Q: The target is a lipoprotein from Pseudonocardiaceae: MAATVALVLAGAPAATAAPESVTKELHIEYGASVFHGTVTFSNRTVTIDGTLHAVGCRFIWGDSYAKSNYLGSGSSKQHCNKNHPIHVPVPADVAGGATLLKVFLDAPGAGQGHTEKWVYRDF

The starting binder is a nanobody: QVQLVESGGGLVQAGGSLRLSCAVSGRTYSVKATGWFRQAPGKEREFVATIRLKSGSTLYADSVKGRFTISRDTAKNMVFLQMNSLKIEDTALYYCAVNMIVDAEGLEEPEDYNYWGQGTQVTVSS

Modelled complex:
């Protein structure tokens, strides 16, 4: 009795129509203040999500780029002496979106300093 | 970063007028609105007026409506506060501040503003 094994041709995976996003981890510190979260590169937007532990008054903001071309900026509100959830949309309104987000953990006063991190979509 | 320098403060009699200027420099393309706050001794910082730089739309505190006018010169990265019909109650240190928040739901609270100037004193005498 011969068992017939049907060979199912493995076709290329069916392309899903949904655009892909790329999520990168982000950890940024300035003094005792800490941000822990992610940067998500989407079509036409980059989003910073996470938690800010603010010692003093701090905010998180970013500049998006397609290669060397500036696209847009976005910021959180200022938070003081607390842990607070962060959701910051940054415009990137070009086809293909941003390839770089420059992220800043910053303070409102002149001369208080900041920390800057660069987050690349493809690296 | 964005830097702000206020000017135009001074001593003025009640009923008089004064014009404040806010010069904005640095990464000015990141700024979405510029506003004015004031603080009298022993009081909390109070919203005065704000202007959205792209649209030119404005918002005023009730206490200053009809007397104060906020305006912008986008080519020079300047924002102005024209203060007419000044009252003794308008005596305060006046700060300009900038908002960088995408789709900000409100512009009347200090935490809505990311960078601040050092302030310029306005004193109204009787």
């Amino acid at each position: 009795m011969a068992a017939t094994v049907a060979l199912v041709l493995a076709g290329a995976p069916a392309a899903t129509a949904a655009p892909e996003s790329v999520t990168k981890e982000l950890h940024i510190e300035y003094g005792a203040s800490v941000f822990h979260g992610t940067v998500t590169f989407s079509n036409r937007t980059v989003t910073i999500d996470g938690t800010l532990h603010a010692v003093g008054c701090r905010f998180i903001w970013g500049d998006s780029y397609a290669k060397s071309n500036y696209l847009g900026s976005g910021s959180s509100k200022q938070h003081c002496n607390k842990n607070h959830p962060i959701h910051v949309p940054v415009p990137a309104d070009v086809a293909g979106g941003a390839t770089l987000l420059k992220v800043f953990l910053d303070a409102p006063g002149a001369g208080q300093g900041h920390t800057e991190k660069w987050v690349y979509r493809d690296f | 970063q964005v830097q702000l320098v206020e000017s135009g403060g001074g001593l003025v009699q009640a009923g008089g007028s004064l014009r404040l200027s806010c010069a904005v420099s640095g990464r000015t393309y990141s700024v979405k609105a510029t506003g004015w706050f004031r603080q009298a001794p022993g009081k909390e910082r109070e919203f005065v007026a704000t202007i959205r730089l792209k649209s030119g739309s404005t918002l005023y505190a009730d206490s200053v409506k009809g007397r104060f006018t906020i305006s912008r010169d986008t080519a020079k990265n300047m924002v102005f506060l024209q203060m007419n019909s000044l009252k003794i109650e308008d005596t305060a240190l006046y700060y300009c501040a900038v908002n960088m928040i995408v789709d900000a739901e409100g512009l009347e609270e200090p935490e809505d503003y990311n960078y601040w100037g050092q302030g310029t004193q306005v004193t109204v005498s009787s």

How does it sit?

A: All structures and effects here are computed, not measured. Numbering runs sequentially along each chain, without an antibody scheme. The binder's CDR3 loop lies across the target's strands at Phe59, Trp61 and Ser75, reaching its Ser76–Gln78 loop, Pro89 and Pro91. CDR1 meets target Trp61, Asp63, Tyr70 and Ser73.

Q: The first step is N114Y. Binder Asn114 packs against target Phe59 and hydrogen-bonds to Ser75 and the Ser76 backbone. Does the mutation reduce affinity?

A: Yes, predicted affinity falls sharply, so the starting design stays the current lead. Tyrosine reaches target Gln78 but loses the Ser75 bond, and binder Met100 also loses its hold on that serine. The ring may be too bulky here.

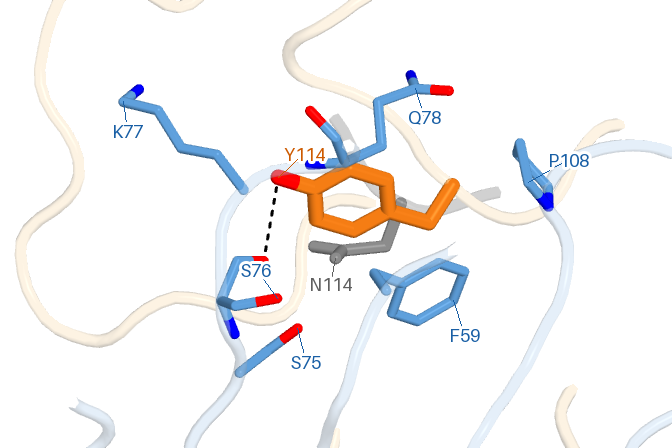
N114Y near target Phe59, Ser75 and Gln78, with the old side chain gray, the new one orange and target residues blue. The close-ups each come from a single predicted structure, whose polar contacts are dashed; the text goes by what most predictions agree on, which may be fewer bonds.

Q: Binder Val102 rests on target Pro89 and Pro91. Would swapping the current lead for V102Y improve it?

A: Yes, a predicted improvement, and it becomes the current lead. Tyrosine touches the same prolines, probably covering them better, since aromatic faces stack well on proline rings.

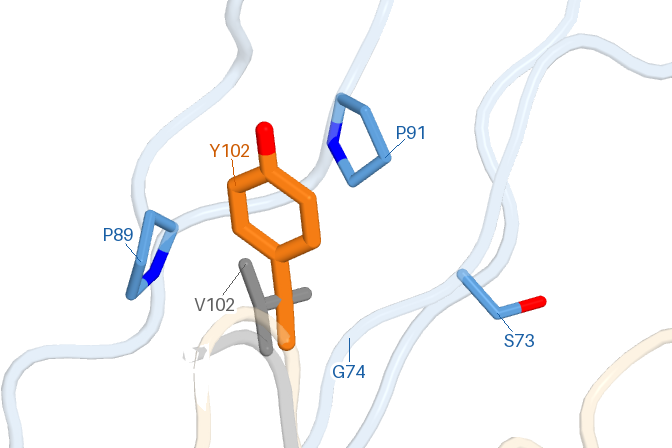
V102Y beside target Pro89 and Pro91.

Q: Binder Arg27 packs on target Trp61 and Phe104 and forms a salt bridge with Asp63. Binder Asp112 pairs with target Lys77. Estimate the effect of R27S with D112N.

A: It likely impairs binding, and neither is kept. Serine only grazes target Trp61, and asparagine hardly reaches Lys77. Both charge pairs vanish, so either could explain the drop.

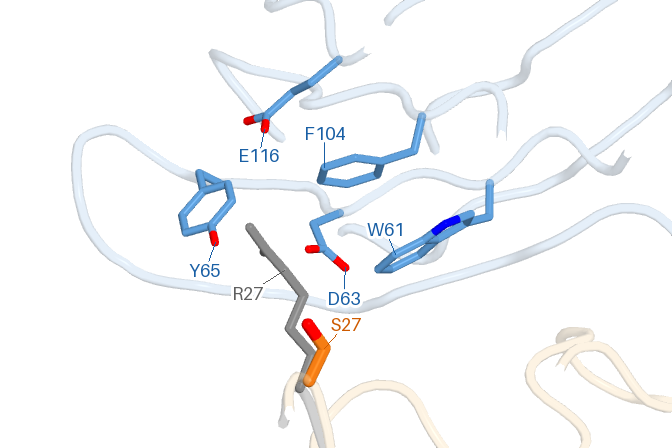
R27S near target Trp61, Asp63 and Phe104.

Q: Binder Tyr102 covers the prolines, and binder Tyr113 bonds through its backbone to target Gln78. Do Y102T and Y113F together make it bind better?

A: No, it is predicted to bind far worse. Phenylalanine keeps the backbone bond, while threonine trades proline packing for a hydrogen bond to the target's Pro89 backbone. Lost packing is the likelier cause, though the pairing prevents certainty.

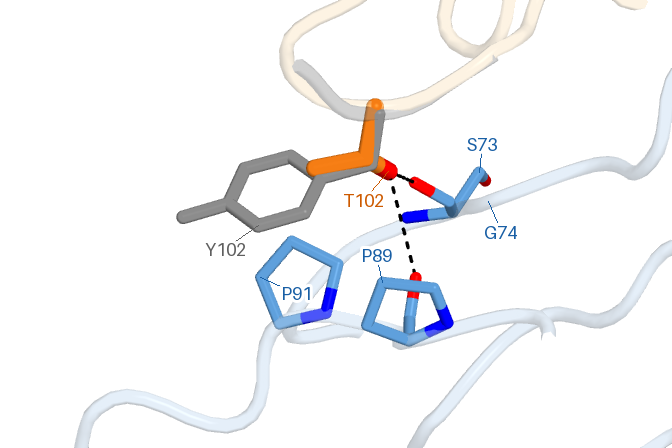
Y102T beside target Pro89 and Pro91.

Q: Judge R27T with Y102R, replacing the binder's partner for target Asp63 and its ring on the prolines. Does binding drop?

A: Yes, it drops steeply in the prediction. Threonine loses the salt bridge and most aromatic contact. Arginine still lies on both prolines, but may suit that nonpolar patch less well. Either mutation could be responsible.

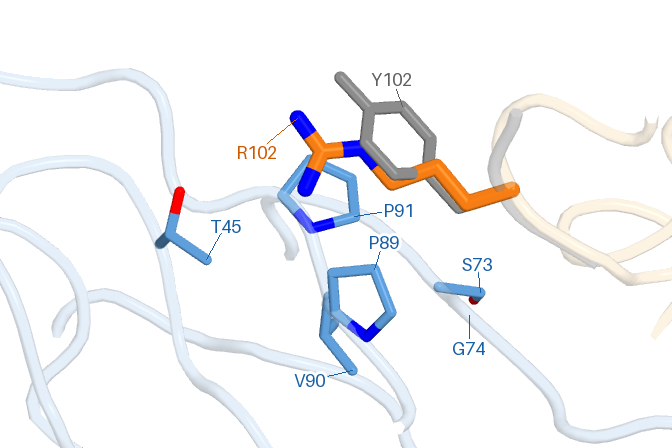
Y102R beside target Pro89, Val90 and Pro91.

Q: Binder Tyr115 packs against target Phe59 and Asp106 and hydrogen-bonds to Trp61 and Asp106. What happens with Y115G?

A: Predicted binding gets much weaker, and the binder has no reliable placement. Glycine removes the ring and loosens the backbone, which suggests this position is an anchor.

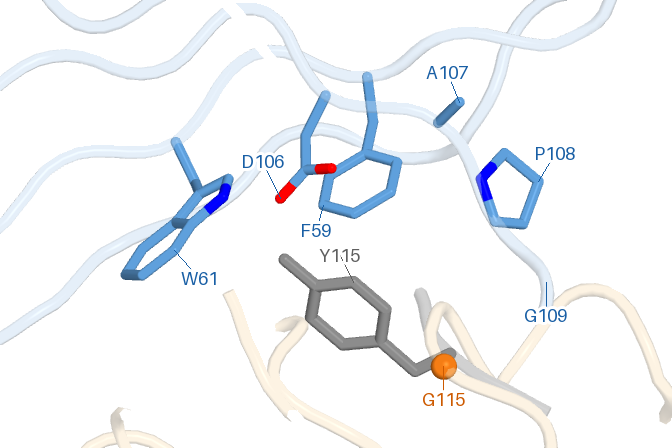
Y115G near target Phe59, Trp61 and Asp106.

Q: Binder Ile101 lies along target Ser75, Ser76 and Lys77. Does I101T reduce affinity?

A: Yes, a large reduction is predicted. The smaller, more polar threonine just brushes the two serines and loses Lys77. Even this polar stretch of the target seems to favor nonpolar packing.

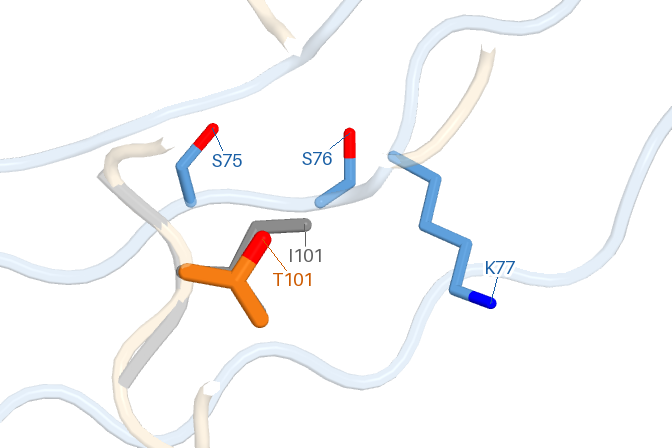
I101T beside target Ser75, Ser76 and Lys77.

Q: In the current lead, binder Tyr29 packs on target Tyr70 and bonds to Asp63, while binder Tyr113 holds target Gln78 through its backbone. Would switching to Y29G with Y113G be an improvement?

A: No, a major predicted setback, with no trustworthy docking position. Two rings disappear and both loops probably become floppier, but the effects can't be separated.

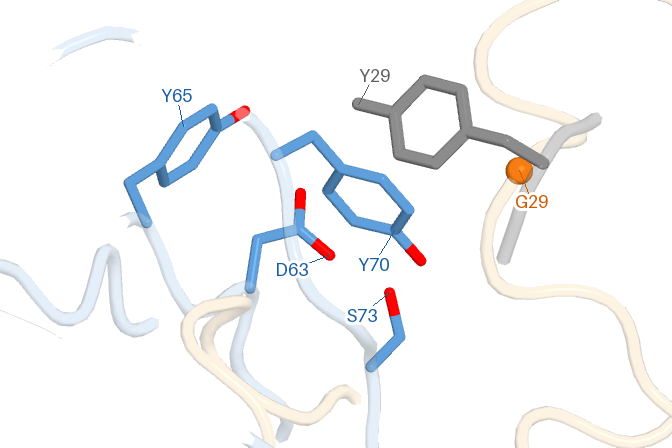
Y29G, with the variant laid onto the earlier design's pose, near target Asp63, Tyr65 and Tyr70.

Q: Binder Ser30 skims target Trp61, Asp63, Tyr70 and Ser73, and binder Pro110 skims target Gln78. Estimate how S30N with P110R fares.

A: It likely maintains binding, and the current lead stays. Asparagine packs on target Trp61 and bonds to the other three, while arginine remains peripheral. Binder Tyr29 and Met100 each lose a hydrogen bond, perhaps cancelling the gain.

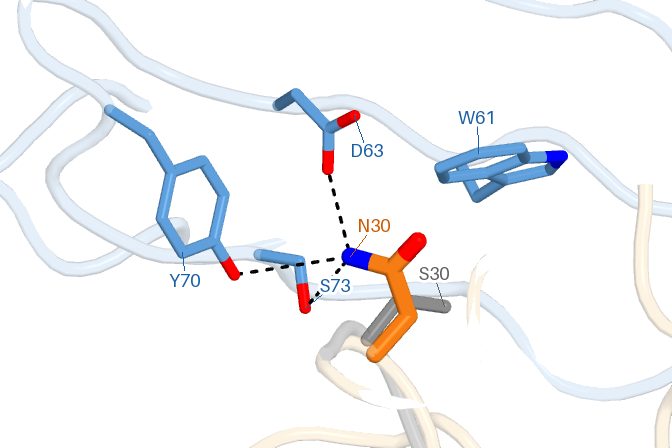
S30N among target Trp61, Asp63, Tyr70 and Ser73.

Q: Binder Glu111 shares a backbone bond with target Gln78, and binder Asn114 sits against target Phe59, Ser75 and Ser76. Does E111G with N114K bind better?

A: No, predicted binding is much worse. Glycine keeps the backbone bond. Lysine gains a salt bridge with target Asp106 but gives up both serine bonds, and binder Gln1 loses its own bond to that aspartate. Bulk at 114 is again a suspect, though glycine's flexibility could contribute.

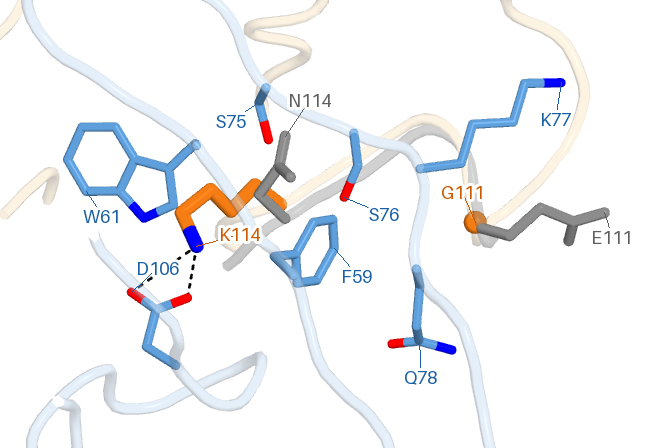
N114K and E111G near target Phe59, Ser75, Gln78 and Asp106.

Q: Binder Lys32 hydrogen-bonds to the backbone of target Ser73. Judge K32L: does binding drop?

A: Yes, it is expected to drop. Leucine cannot make that bond and finds no lasting contact, so it apparently offers nothing in exchange.

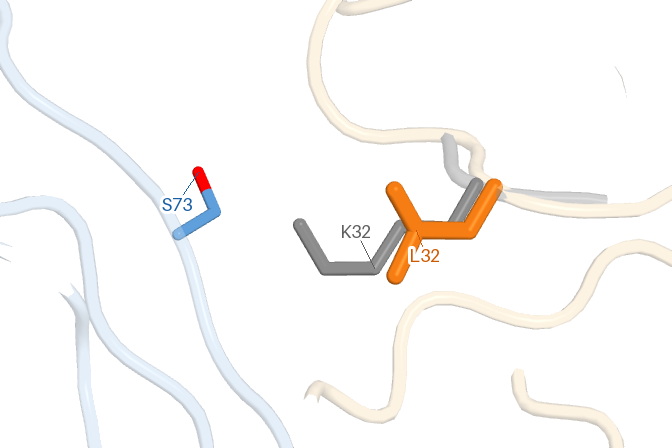
K32L near target Ser73.

Q: What happens with I101E and Y115G together, replacing the binder's contacts along target Ser75–Lys77 and at Phe59 and Asp106?

A: Binding is predicted to weaken greatly, with no dependable arrangement of the complex. Y115G does that alone, so this step says little about glutamate.

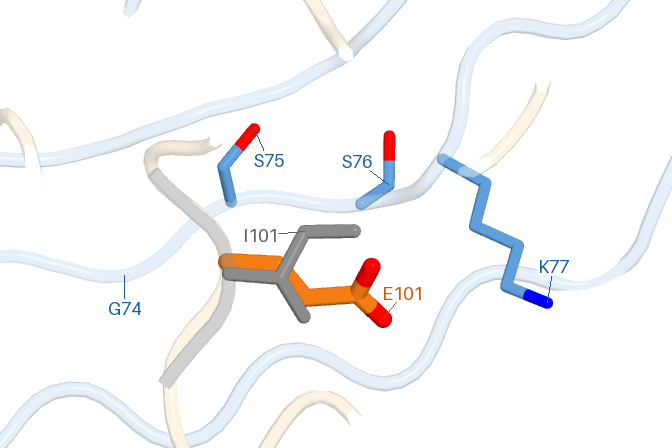
I101E near target Ser75, Ser76 and Lys77.

Q: Binder Ser30 only skims the target around Trp61 and Ser73, and binder Glu105 has no stable contact. Does S30I with E105A reduce affinity?

A: No, it raises predicted affinity, and both join Tyr102 in the current lead. Isoleucine packs on target Trp61 and Ser73, while alanine stays clear of the interface. Nonpolar contact with the tryptophan plausibly explains the gain, but an indirect effect of E105A remains possible.

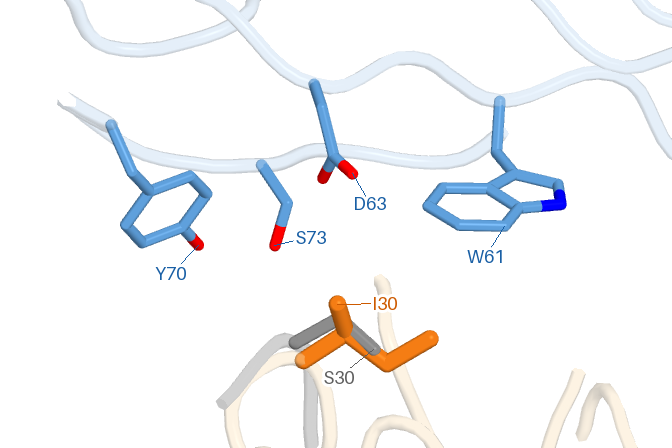
S30I among target Trp61, Asp63, Tyr70 and Ser73.

Q: Binder Lys32 bonds to target Ser73, and binder Asn114 to target Ser75 and Ser76. Would swapping to K32F with N114G improve things?

A: No, it is predicted to be a lateral change, and neither is kept. Both new residues make only glancing contact, and the contacts don't explain why binding holds. Those hydrogen bonds seem dispensable in this combination, which fits size being the earlier problem at 114.

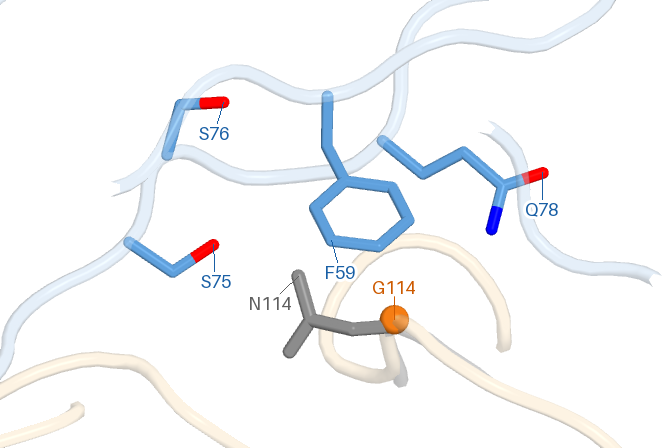
N114G near target Phe59, Ser75, Ser76 and Gln78.

Q: Binder Tyr29 rests on target Tyr70, and binder Asp112 pairs with target Lys77. Estimate the effect of Y29S with D112W.

A: It likely impairs binding. Serine loses steady contact, and binder Ile30 and Lys32 slip off target Ser73. Tryptophan packs on Lys77 but cannot pair with its charge. Either change may be costly.

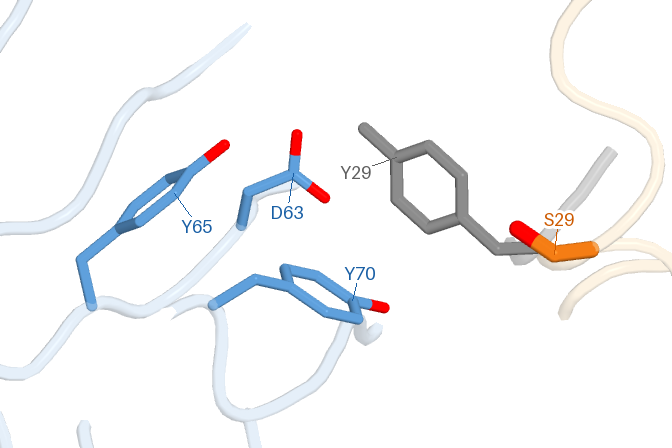
Y29S near target Asp63, Tyr65 and Tyr70.

Q: Binder Met100 packs on target Phe59, Trp61 and Ser75, sharing a backbone bond with that serine. Binder Tyr115 now touches target Phe59, Asp106 and Pro108, bonding to the aspartate. Does M100L with Y115F bind better?

A: Yes, predicted binding goes up, and both are kept. Leucine retains only target Trp61. Phenylalanine loses the hydrogen bond but keeps its packing and adds target Ala107, suggesting that the ring matters more than the hydroxyl. Neither mutation can be credited alone.

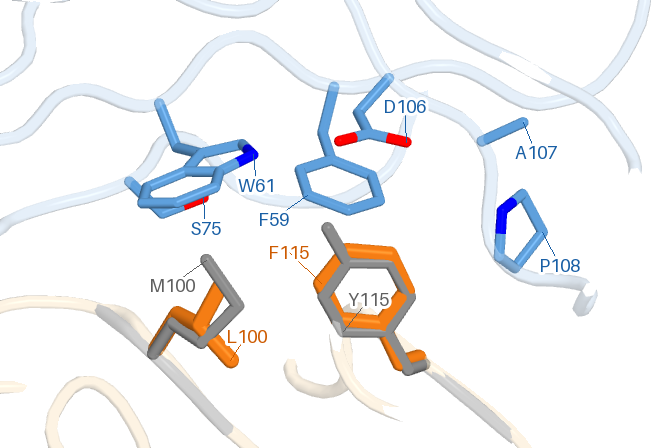
Y115F and M100L near target Phe59, Trp61, Asp106 and Pro108.

Q: Which design is best overall?

A: That one, carrying S30I, M100L, V102Y, E105A and Y115F. It is predicted to bind far better than the start, with a confidently modelled interface.

Its sequence is: QVQLVESGGGLVQAGGSLRLSCAVSGRTYIVKATGWFRQAPGKEREFVATIRLKSGSTLYADSVKGRFTISRDTAKNMVFLQMNSLKIEDTALYYCAVNLIYDAAGLEEPEDYNFWGQGTQVTVSS

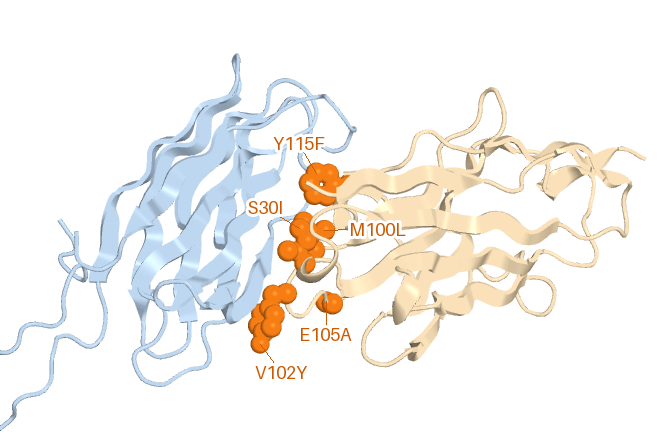
The whole final complex, with the target pale blue, the binder pale orange and side chains that differ from the start as orange spheres.

Q: What does this target want from a binder?

A: The predictions favor well-fitted nonpolar and aromatic packing. The clearest evidence is for tyrosine at binder position 102 over target Pro89 and Pro91, isoleucine at 101 along target Ser75–Lys77, and an aromatic ring at 115 against target Phe59 and Asp106. Paired mutations also support binder Ile30 and Leu100 on target Trp61, and keeping binder Tyr29 on target Tyr70.

Around that core, they favor retaining binder Arg27 opposite target Asp63 and binder Asp112 opposite target Lys77, though neither is changed alone. At binder position 32, lysine does better than leucine. They disfavor large side chains at binder position 114, threonine at 101, and glycine in place of the interface's aromatic rings. Extra hydrogen bonds or a new salt bridge are no guarantee of better predicted binding.